The target was a nuclear transport factor 2 family protein from Microbacteriaceae.

Target sequence: MPSISAALRDLLGATDLTVEDALTRHVADDYRQSTDGTWIDRAAFAAQLTQLRGFVEHIDIEVKGELTQGASYAERHVITVTGRDGSTGSQEVYLFGEIAADGRFAWLEELTRALPTA

Starting antibody Fv, numbered sequentially along each chain: VH: EVQLVQSGAEVKKPGSSVKVSCKASGGSFSNSLFSWVRQAPGQGLEWMGGIGIFFVKANYAQKFQGRVTITADESTSTAYMELSSLRSEDTAVYYCARIDLGSAYGELSWGQGTLVTVSS VL: NFMLTQPHSVSESPGKTVTISCTRSSGSIGDNNLYWYQQRPGSAPTTVIYRDDKRASGVPDRFSGSIDSSSNSASLTISGLKTEDEADYYCQSSEDLMHYAVFGGGTKLTVL

Structure prediction before any mutation:
């Protein structure tokens, strides 16, 4: 079963995968995603991930809920990121998307909300 | 699209403080980085500090360390810069600037500027 | 701790090409993302080039950015100069995503 939390661990977590190898594993060739109303294509997402990998030291993902029905996919999670400079941040994410026939994600829409730290 | 609207011009006495607001609309506020940049009359751009909304930590240029405080309010999508112990050389236009990391291009958007005049 | 040095002013005739340099004093110019901003008198800056060589939305393709590792510098090149290009131009280097920015001193472009 494909999951976005598993994909994020390959995309941003401690991994030996290149960005392109992680994308090829988890998202379709014509993948697009929306973050808070802004759509980017697969190439733009690859560029964003390359930049983020330069900053991110560690991620932790707590899945709060996950549903799959047919090709439809939904997940709610909290991701916590530790930067190489020791900074940390948490974000609650609600996402909805579609799984392609080959089991890779075809597209995602996500809404994000930064969480206060304790 | 992304817009940044800053608070209006202020006239201040030496030794007082000023707090400039920068309200953001559009894009992903939670994935934003804000910078505060000032420009004294006839001078170039000078970085004062910045804050990531995702991270709770602000960073400051050493010149302003101890006098500047940068904060944000997620409920109102507004970033703030407060400069204390004002001097006449703090007379400048203060700009906020924003990078939305959810954007494909990583472009930096600028507010319209806020003139702060410090006069005795 | 590094500085970015720009020429104070440059001038060139309409239709010609100008290059504005931005030289880094220590460390490598390629270590950080490099930005170029245009500022017309009385206006806020606007982004022309981001991430070294990418044009911001709405910027004509006669504007281009480049990095030269051998001279430890960045360049903004404007071809087909128009009178509307007369402005101040600033380079900026950004120390990673969040930490801090260094601005060049600015270059006044005059189109004669």
């Amino acid at each position: 079963m494909p999951s976005i939390s598993a994909a994020l661990r390959d995309l941003l977590g401690a991994t030996d995968l290149t960005v392109e190898d992680a994308l090829t594993r988890h998202v379709a060739d014509d993948y697009r995603q929306s973050t808070d109303g802004t759509w980017i294509d697969r190439a733009a997402f690859a560029a964003q991930l390359t930049q983020l990998r330069g900053f991110v030291e560690h991620i932790d993902i707590e899945v709060k809920g996950e549903l799959t029905q047919g090709a439809s996919y939904a997940e709610r999670h909290v991701i916590t990121v530790t930067g190489r400079d020791g900074s940390t941040g948490s974000q609650e994410v609600y996402l909805f998307g579609e799984i392609a026939a080959d089991g890779r994600f075809a597209w995602l829409e996500e809404l994000t909300r930064a969480l206060p730290t304790a | 699209e992304v817009q940044l609207v800053q608070s209006g011009a202020e006239v201040k006495k030496p030794g007082s403080s000023v707090k400039v607001s920068c309200k953001a609309s559009g894009g992903s506020f939670s994935n934003s980085l804000f910078s505060w940049v000032r420009q004294a009359p006839g001078q170039g751009l000078e970085w004062m500090g910045g804050i990531g909304i995702f991270f709770v930590k602000a960073n400051y240029a050493q010149k302003f360390q101890g006098r500047v405080t940068i904060t944000a309010d997620e409920s109102t999508s507004t970033a703030y810069m407060e400069l204390s112990s004002l001097r006449s050389e703090d007379t400048a236009v203060y700009y906020c600037a924003r990078i939305d990391l959810g954007s494909a291009y990583g472009e930096l958007s600028w507010g319209q500027g806020t003139l702060v005049t410090v006069s005795s | 701790n590094f500085m970015l040095t720009q020429p104070h002013s440059v001038s060139e005739s309409p239709g010609k090409t100008v290059t504005i340099s931005c030289t880094r004093s220590s460390g490598s110019i390629g270590d950080n993302n490099l930005y170029w901003y245009q500022q017309r008198p009385g206006s806020a800056p606007t982004t022309v080039i981001y991430r070294d060589d990418k044009r911001a939305s709405g910027v004509p393709d006669r504007f281009s950015g480049s990095i030269d590792s051998s001279s430890n510098s960045a360049s903004l090149t404007i071809s087909g100069l128009k009178t509307e290009d007369e402005a101040d131009y600033y380079c900026q280097s950004s120390e990673d995503l969040m930490h801090y920015a260094v601005f060049g001193g600015g270059t006044k472009l005059t189109v004669l």

All structures and binding changes were predicted by computer, not measured in the lab.

The first step combined heavy Leu33Val, light Asn33Leu and light Arg51Tyr, and gave a predicted gain in affinity. Light Asn33 had only grazed target Gln51, whereas the nonpolar leucine packed against it. Light position 51 traded a faint contact with target Ala47 for one with Gln48, and heavy position 33 had no steady contact either way. Closer packing on the target's helix may have helped, though no swap was tested alone. All three were kept.

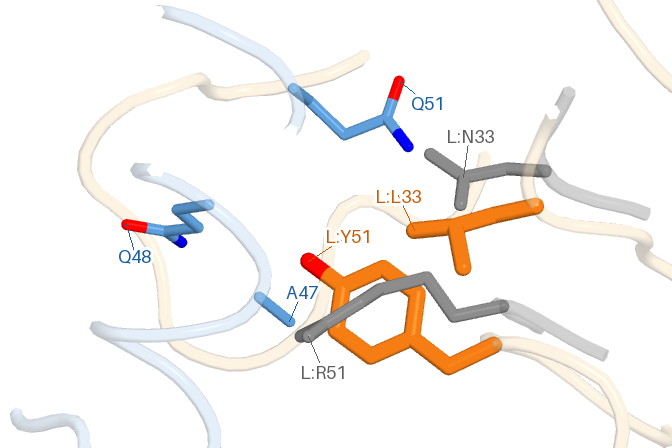
Light Arg51Tyr and Asn33Leu near target Ala47, Gln48 and Gln51, with old side chains gray, new ones orange and target residues blue. In every panel, a dashed line is a polar contact in that particular model; only those that persist from model to model count as bonds in the text.

The model estimated that heavy Ser28Met, heavy Phe54Ile and light Leu33Phe greatly diminished binding. Heavy Ser28 had hydrogen-bonded to target Asp36 and Thr112, a job methionine suits poorly, and heavy Phe54 had covered target Val81 and Gly89 through Gln91. The variant could not be placed reliably, so its contacts were unknown, and it was dropped.

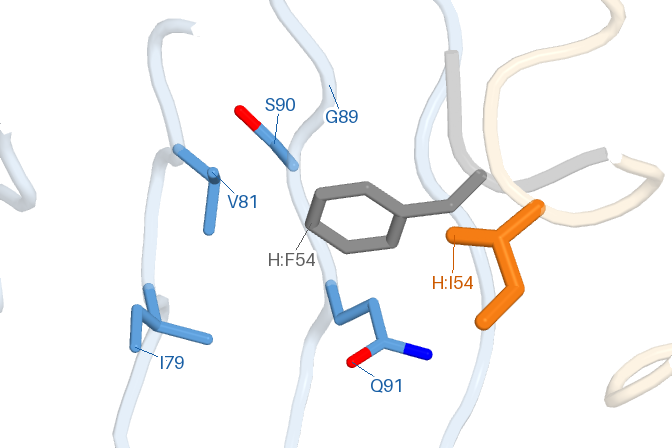
Heavy Phe54Ile beside target Val81, Gly89, Ser90 and Gln91.

Once heavy Tyr105Phe and light His99Tyr were introduced, the antibody became a tighter predicted binder. Heavy Tyr105, in CDR-H3, had lacked a steady partner, but the less polar phenylalanine settled against target Gln48, Gln51 and Leu52. Heavy Gly102 also gained a backbone hydrogen bond to target Gln48. These gains apparently outweighed losing light His99's bond to target Asp85, and both swaps were carried forward.

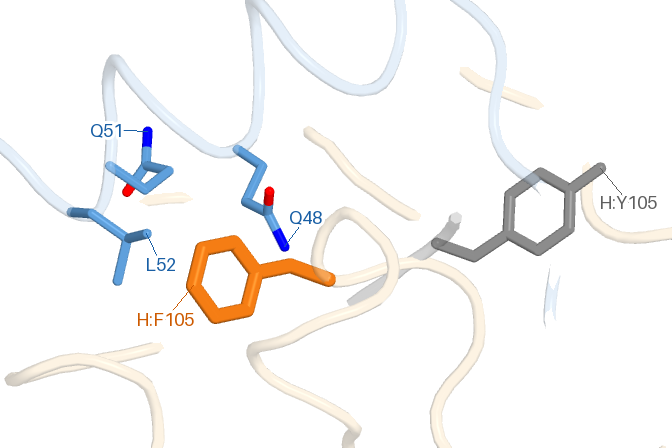
Heavy Tyr105Phe beside target Gln48, Gln51 and Leu52.

The variant with heavy Lys57Ala and light Tyr51Phe, modelled against the target, showed a large loss in affinity. Alanine removed the salt bridge from CDR-H2 to target Asp85, while the light-chain ring, without its hydroxyl, shifted from target Ala47 to Gln51. CDR-H3 lost contacts too. Either swap could have been responsible, and neither was kept.

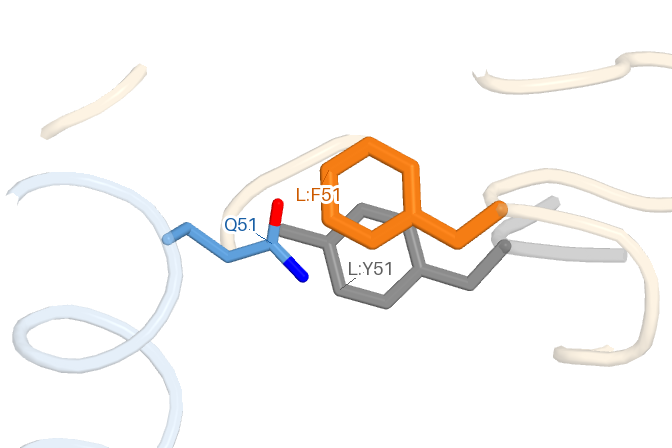
Light Tyr51Phe beside target Gln51.

By the model's estimate, heavy Gly102His with light Leu33Thr diminished binding. The glycine's backbone had hydrogen-bonded to target Thr35 and Gln48, but histidine merely rested on Thr35. The shorter threonine scarcely reached target Gln51. Both changes seemed to loosen the hold on the helix, and the best design so far stood.

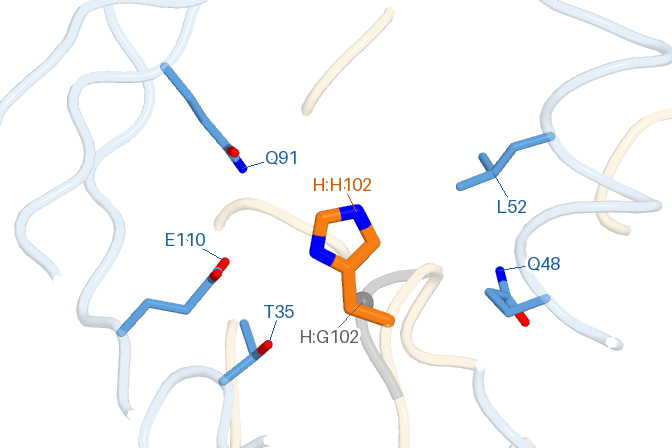
Heavy Gly102His among target Thr35, Gln48, Leu52 and Gln91.

With heavy Gly106Trp alone, the antibody became a tighter binder in the prediction. Glycine had made no lasting contact, whereas tryptophan spread across target Gln48, Gln51 and Leu52, and the backbone of heavy Ser103 bonded to that same Gln48. Heavy Phe105 gave up its packing there, suggesting that the broad indole ring covered this helical surface better. The swap was kept.

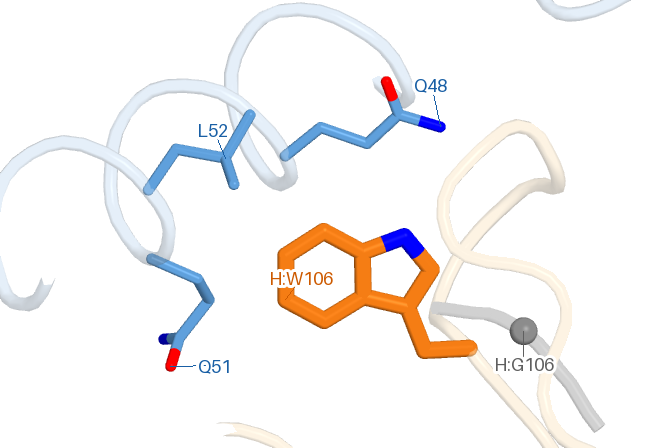
Heavy Gly106Trp beside target Gln48, Gln51 and Leu52.

Heavy Trp106Pro, assessed against the target, brought a large predicted loss in affinity. The packing on target Gln48, Gln51 and Leu52 vanished, along with heavy Ser103's backbone bond. Proline probably lacked the reach and may also have constrained the loop, so tryptophan stayed.

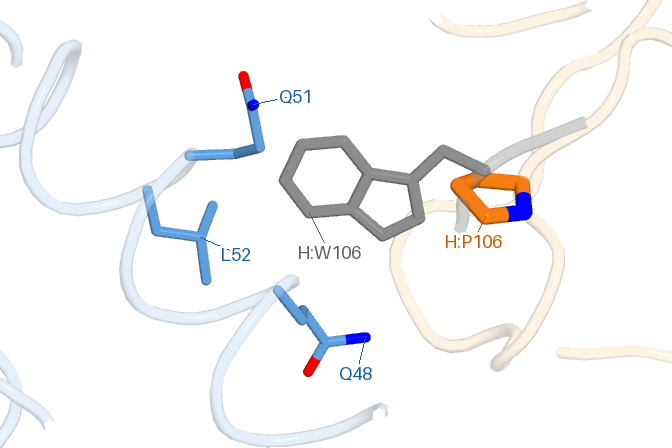
Heavy Trp106Pro beside target Gln48, Gln51 and Leu52.

The model estimated that heavy Ser103Leu, heavy Glu107Gly and light Leu97Phe sharply reduced binding. Light Phe97 extended its contact from target Phe55 to Gln51 and Leu52, but heavy Trp106 lost target Gln48 and Gln51, perhaps because the rings competed for space. Heavy Leu103 touched target Thr38 instead of bonding to Gln48, and heavy position 107 remained unengaged. All were discarded.

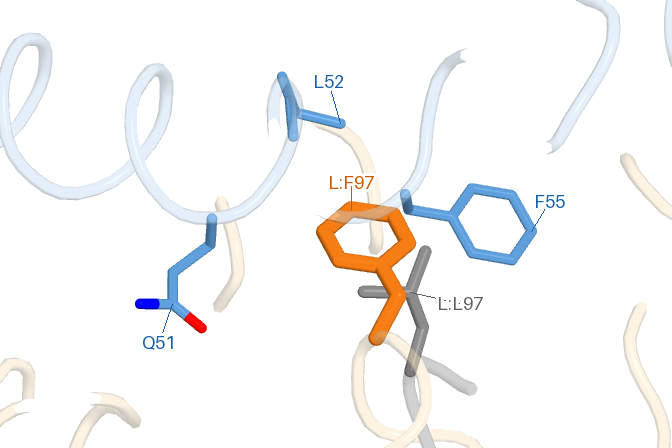
Light Leu97Phe beside target Gln51, Leu52 and Phe55.

Once heavy Ser30Asp was introduced in CDR-H1, the antibody became a much weaker predicted binder. Serine had hydrogen-bonded to target Gln91 and Thr112 and lain against Arg113 and Ala114. Aspartate retained only the Ala114 contact. Its carboxylate cannot donate a hydrogen bond and may have been repelled by nearby target Asp36, so serine stayed.

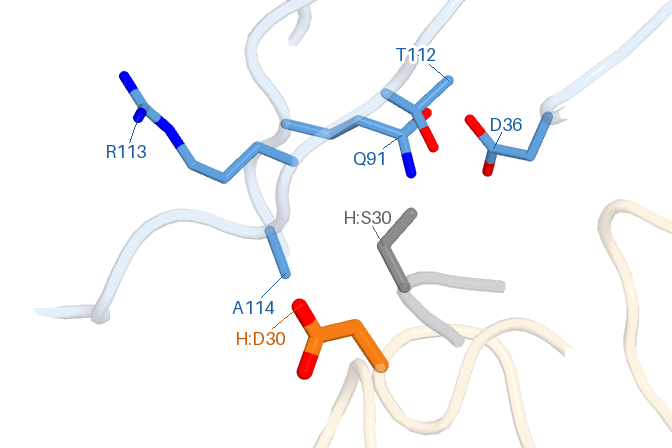
Heavy Ser30Asp among target Asp36, Gln91, Thr112 and Ala114.

The step pairing heavy Phe54Tyr with heavy Ala104Met gave a large computed loss in affinity. Tyrosine held target Val81 and Gln91 but lost Gly89 and Ser90, as though its hydroxyl kept the ring from lying flat on the strand. Methionine preserved alanine's contact with target Ile40 and added Asp41. Neither was retained.

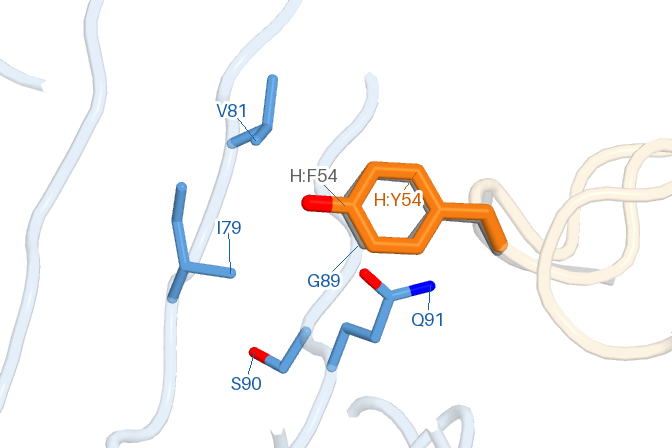
Heavy Phe54Tyr beside target Val81, Gly89, Ser90 and Gln91.

Heavy Phe54Val, heavy Ser103Asn and light Asp96Met were together estimated to weaken binding greatly. Of the patch phenylalanine had covered, the smaller valine reached only target Gly89. Asparagine preserved the backbone bond to target Gln48. Methionine removed a negative charge near target Asp85, normally welcome, but heavy Lys57's salt bridge to that residue disappeared. The set was dropped.

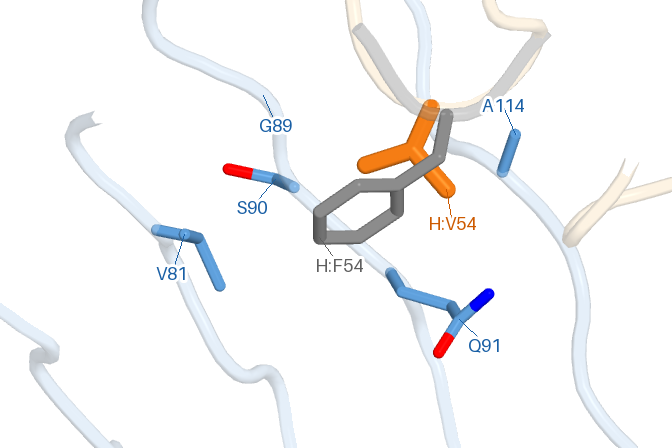
Heavy Phe54Val beside target Val81, Gly89, Ser90 and Gln91.

With heavy Phe55Trp, the antibody was predicted to bind about as tightly as before. Both rings lay against target Phe55, Val81 and Gly89. Tryptophan gained target Val56 and a backbone-to-backbone hydrogen bond with Thr88, but gave up packing on Ser87 and Thr88. The trade appeared even, and phenylalanine stayed.

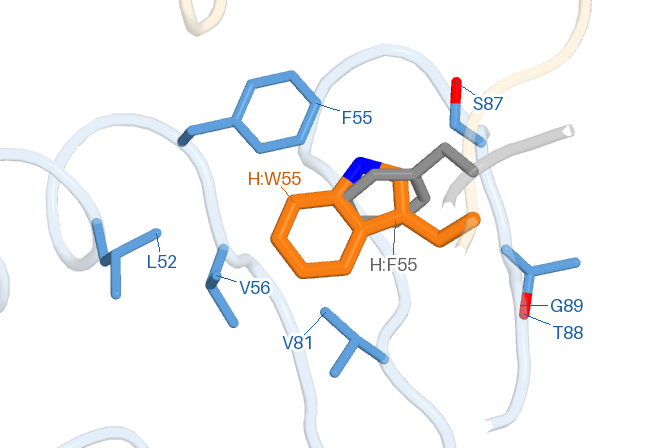
Heavy Phe55Trp among target Phe55, Val56, Val81 and Thr88.

The variant carrying heavy Asp100Ile and heavy Phe105Ile showed a large modelled loss in affinity. Neither position had more than a glancing contact before or after, so local contacts explained little. Farther away, heavy Ser28 lost target Asp36 and heavy Ser30 lost its bond to target Gln91, suggesting a shifted pose. Both swaps were rejected.

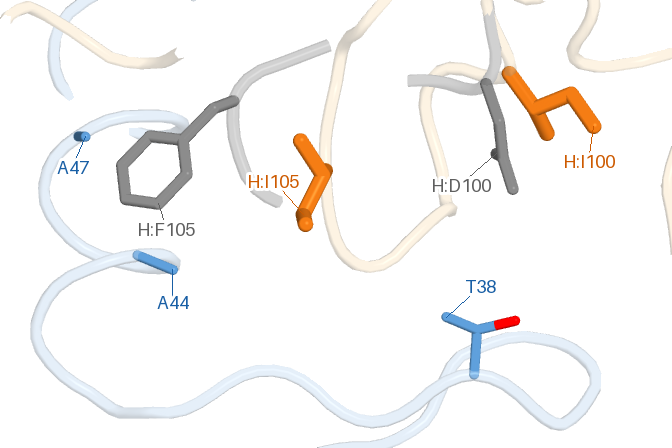
Heavy Phe105Ile and Asp100Ile near target Thr38, Ala44 and Ala47.

The model estimated that heavy Leu101Val, heavy Gly102Thr and light Asp96Tyr diminished binding. Valine still brushed target Gln48, and tyrosine still met target Phe55. Threonine, however, exchanged glycine's backbone bond to target Gln48 for packing on Thr35, and heavy Ser30 lost much of its hold. None was kept.

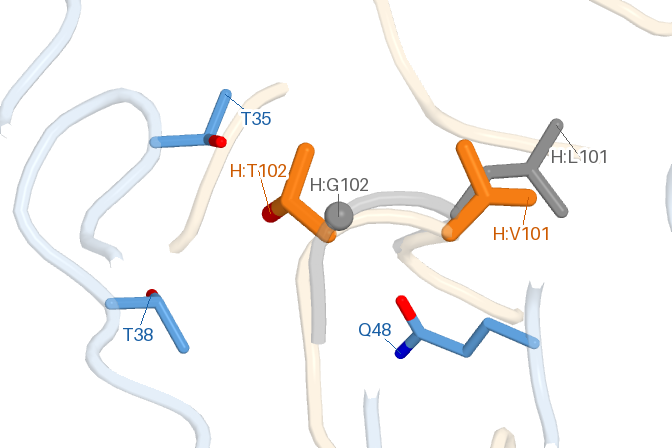
Heavy Gly102Thr and Leu101Val near target Thr35, Thr38 and Gln48.

Once heavy Gly102Leu was introduced alone, the antibody became a far weaker predicted binder. Leucine reached target Leu52, but heavy positions 102 and 103 lost their backbone bonds to target Gln48, and heavy Trp106 slipped off that residue. A side chain here apparently kept the loop from fitting around the glutamine. Glycine stayed.

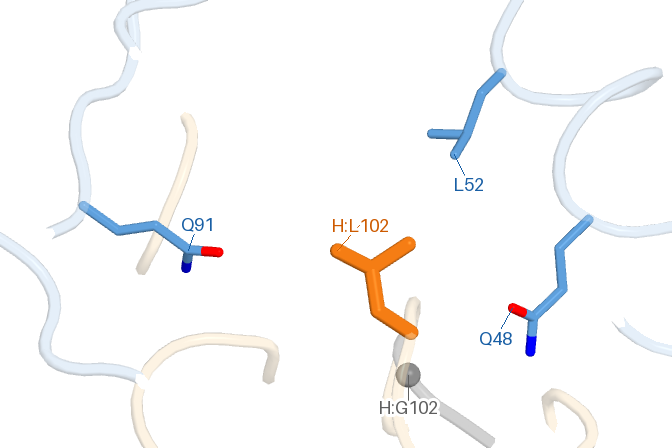
Heavy Gly102Leu among target Gln48, Leu52 and Gln91.

Heavy Asn31Tyr with heavy Gly102Phe, modelled against the target, gave a loss in affinity. Tyrosine kept asparagine's hydrogen bond to target Gln91 and added contacts with Thr112 and Ala114. Replacing glycine again cost the backbone bond to target Gln48, however, and heavy Ser28 and Ser30 lost bonds too. The best design so far was unchanged.

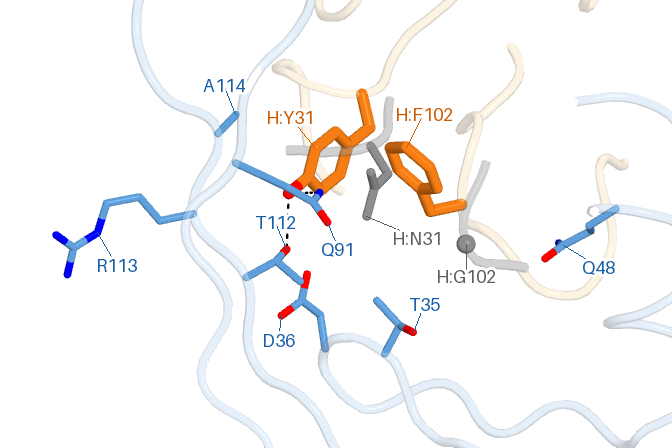
Heavy Asn31Tyr and Gly102Phe near target Gln48, Gln91, Thr112 and Ala114.

The model estimated that heavy Ser30His with heavy Phe105Tyr boosted binding. Histidine lost serine's bond to target Gln91 but kept the one to Thr112 and also packed against that threonine. Heavy Phe105 had been idle since Trp106 arrived, whereas the restored tyrosine lay on target Ala44 and Ala47 and hydrogen-bonded to the Ala44 backbone. The preferred residue at this position may therefore have depended on its neighbor, although neither swap was isolated. Both were kept.

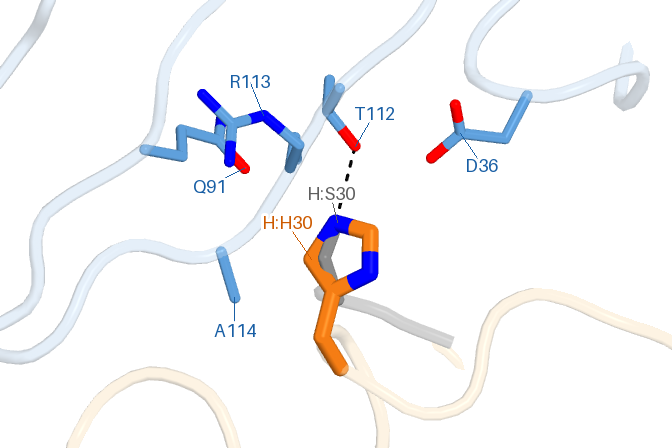
Heavy Ser30His among target Asp36, Gln91, Thr112 and Ala114.

That step produced the best design overall, predicted to bind far better than the start through a confidently modelled interface. It carried heavy Ser30His, Leu33Val and Gly106Trp, and light Asn33Leu, Arg51Tyr and His99Tyr.

Final sequence: VH: EVQLVQSGAEVKKPGSSVKVSCKASGGSFHNSVFSWVRQAPGQGLEWMGGIGIFFVKANYAQKFQGRVTITADESTSTAYMELSSLRSEDTAVYYCARIDLGSAYWELSWGQGTLVTVSS VL: NFMLTQPHSVSESPGKTVTISCTRSSGSIGDNLLYWYQQRPGSAPTTVIYYDDKRASGVPDRFSGSIDSSSNSASLTISGLKTEDEADYYCQSSEDLMYYAVFGGGTKLTVL

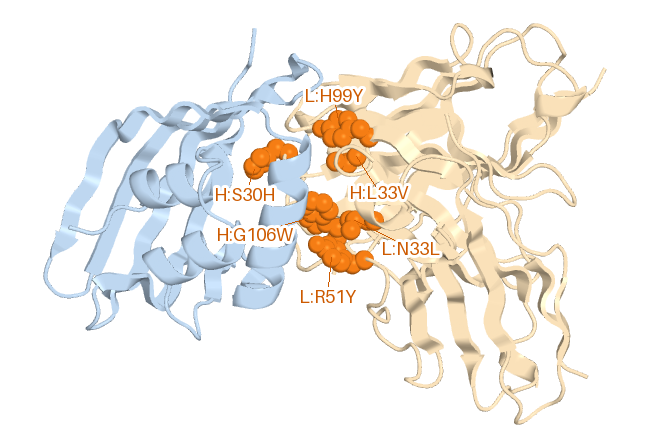
The final complex, with the target pale blue, the antibody pale orange and side chains that differ from the start as orange spheres.

Along the target's helical surface from Ala44 to Phe55, the predictions favored aromatic and nonpolar cover. The evidence was clearest for heavy Trp106, with heavy Tyr105 and light Leu33, Tyr51 and Leu97 completing the patch. Target Gln48 was best met by the backbone of heavy residues 101 to 103, with glycine at 102.

On the target's strands, the predictions favored phenylalanine at heavy 54, phenylalanine or tryptophan at heavy 55, and a hydrogen-bond donor at heavy 30. In its loops, target Asp36 was paired with the small, polar heavy Ser28, and target Asp85 with the positive heavy Lys57. The predictions disfavored aspartate at heavy 30, proline at heavy 106, and every variant that replaced heavy Phe54 or Gly102, though most of those carried other swaps as well.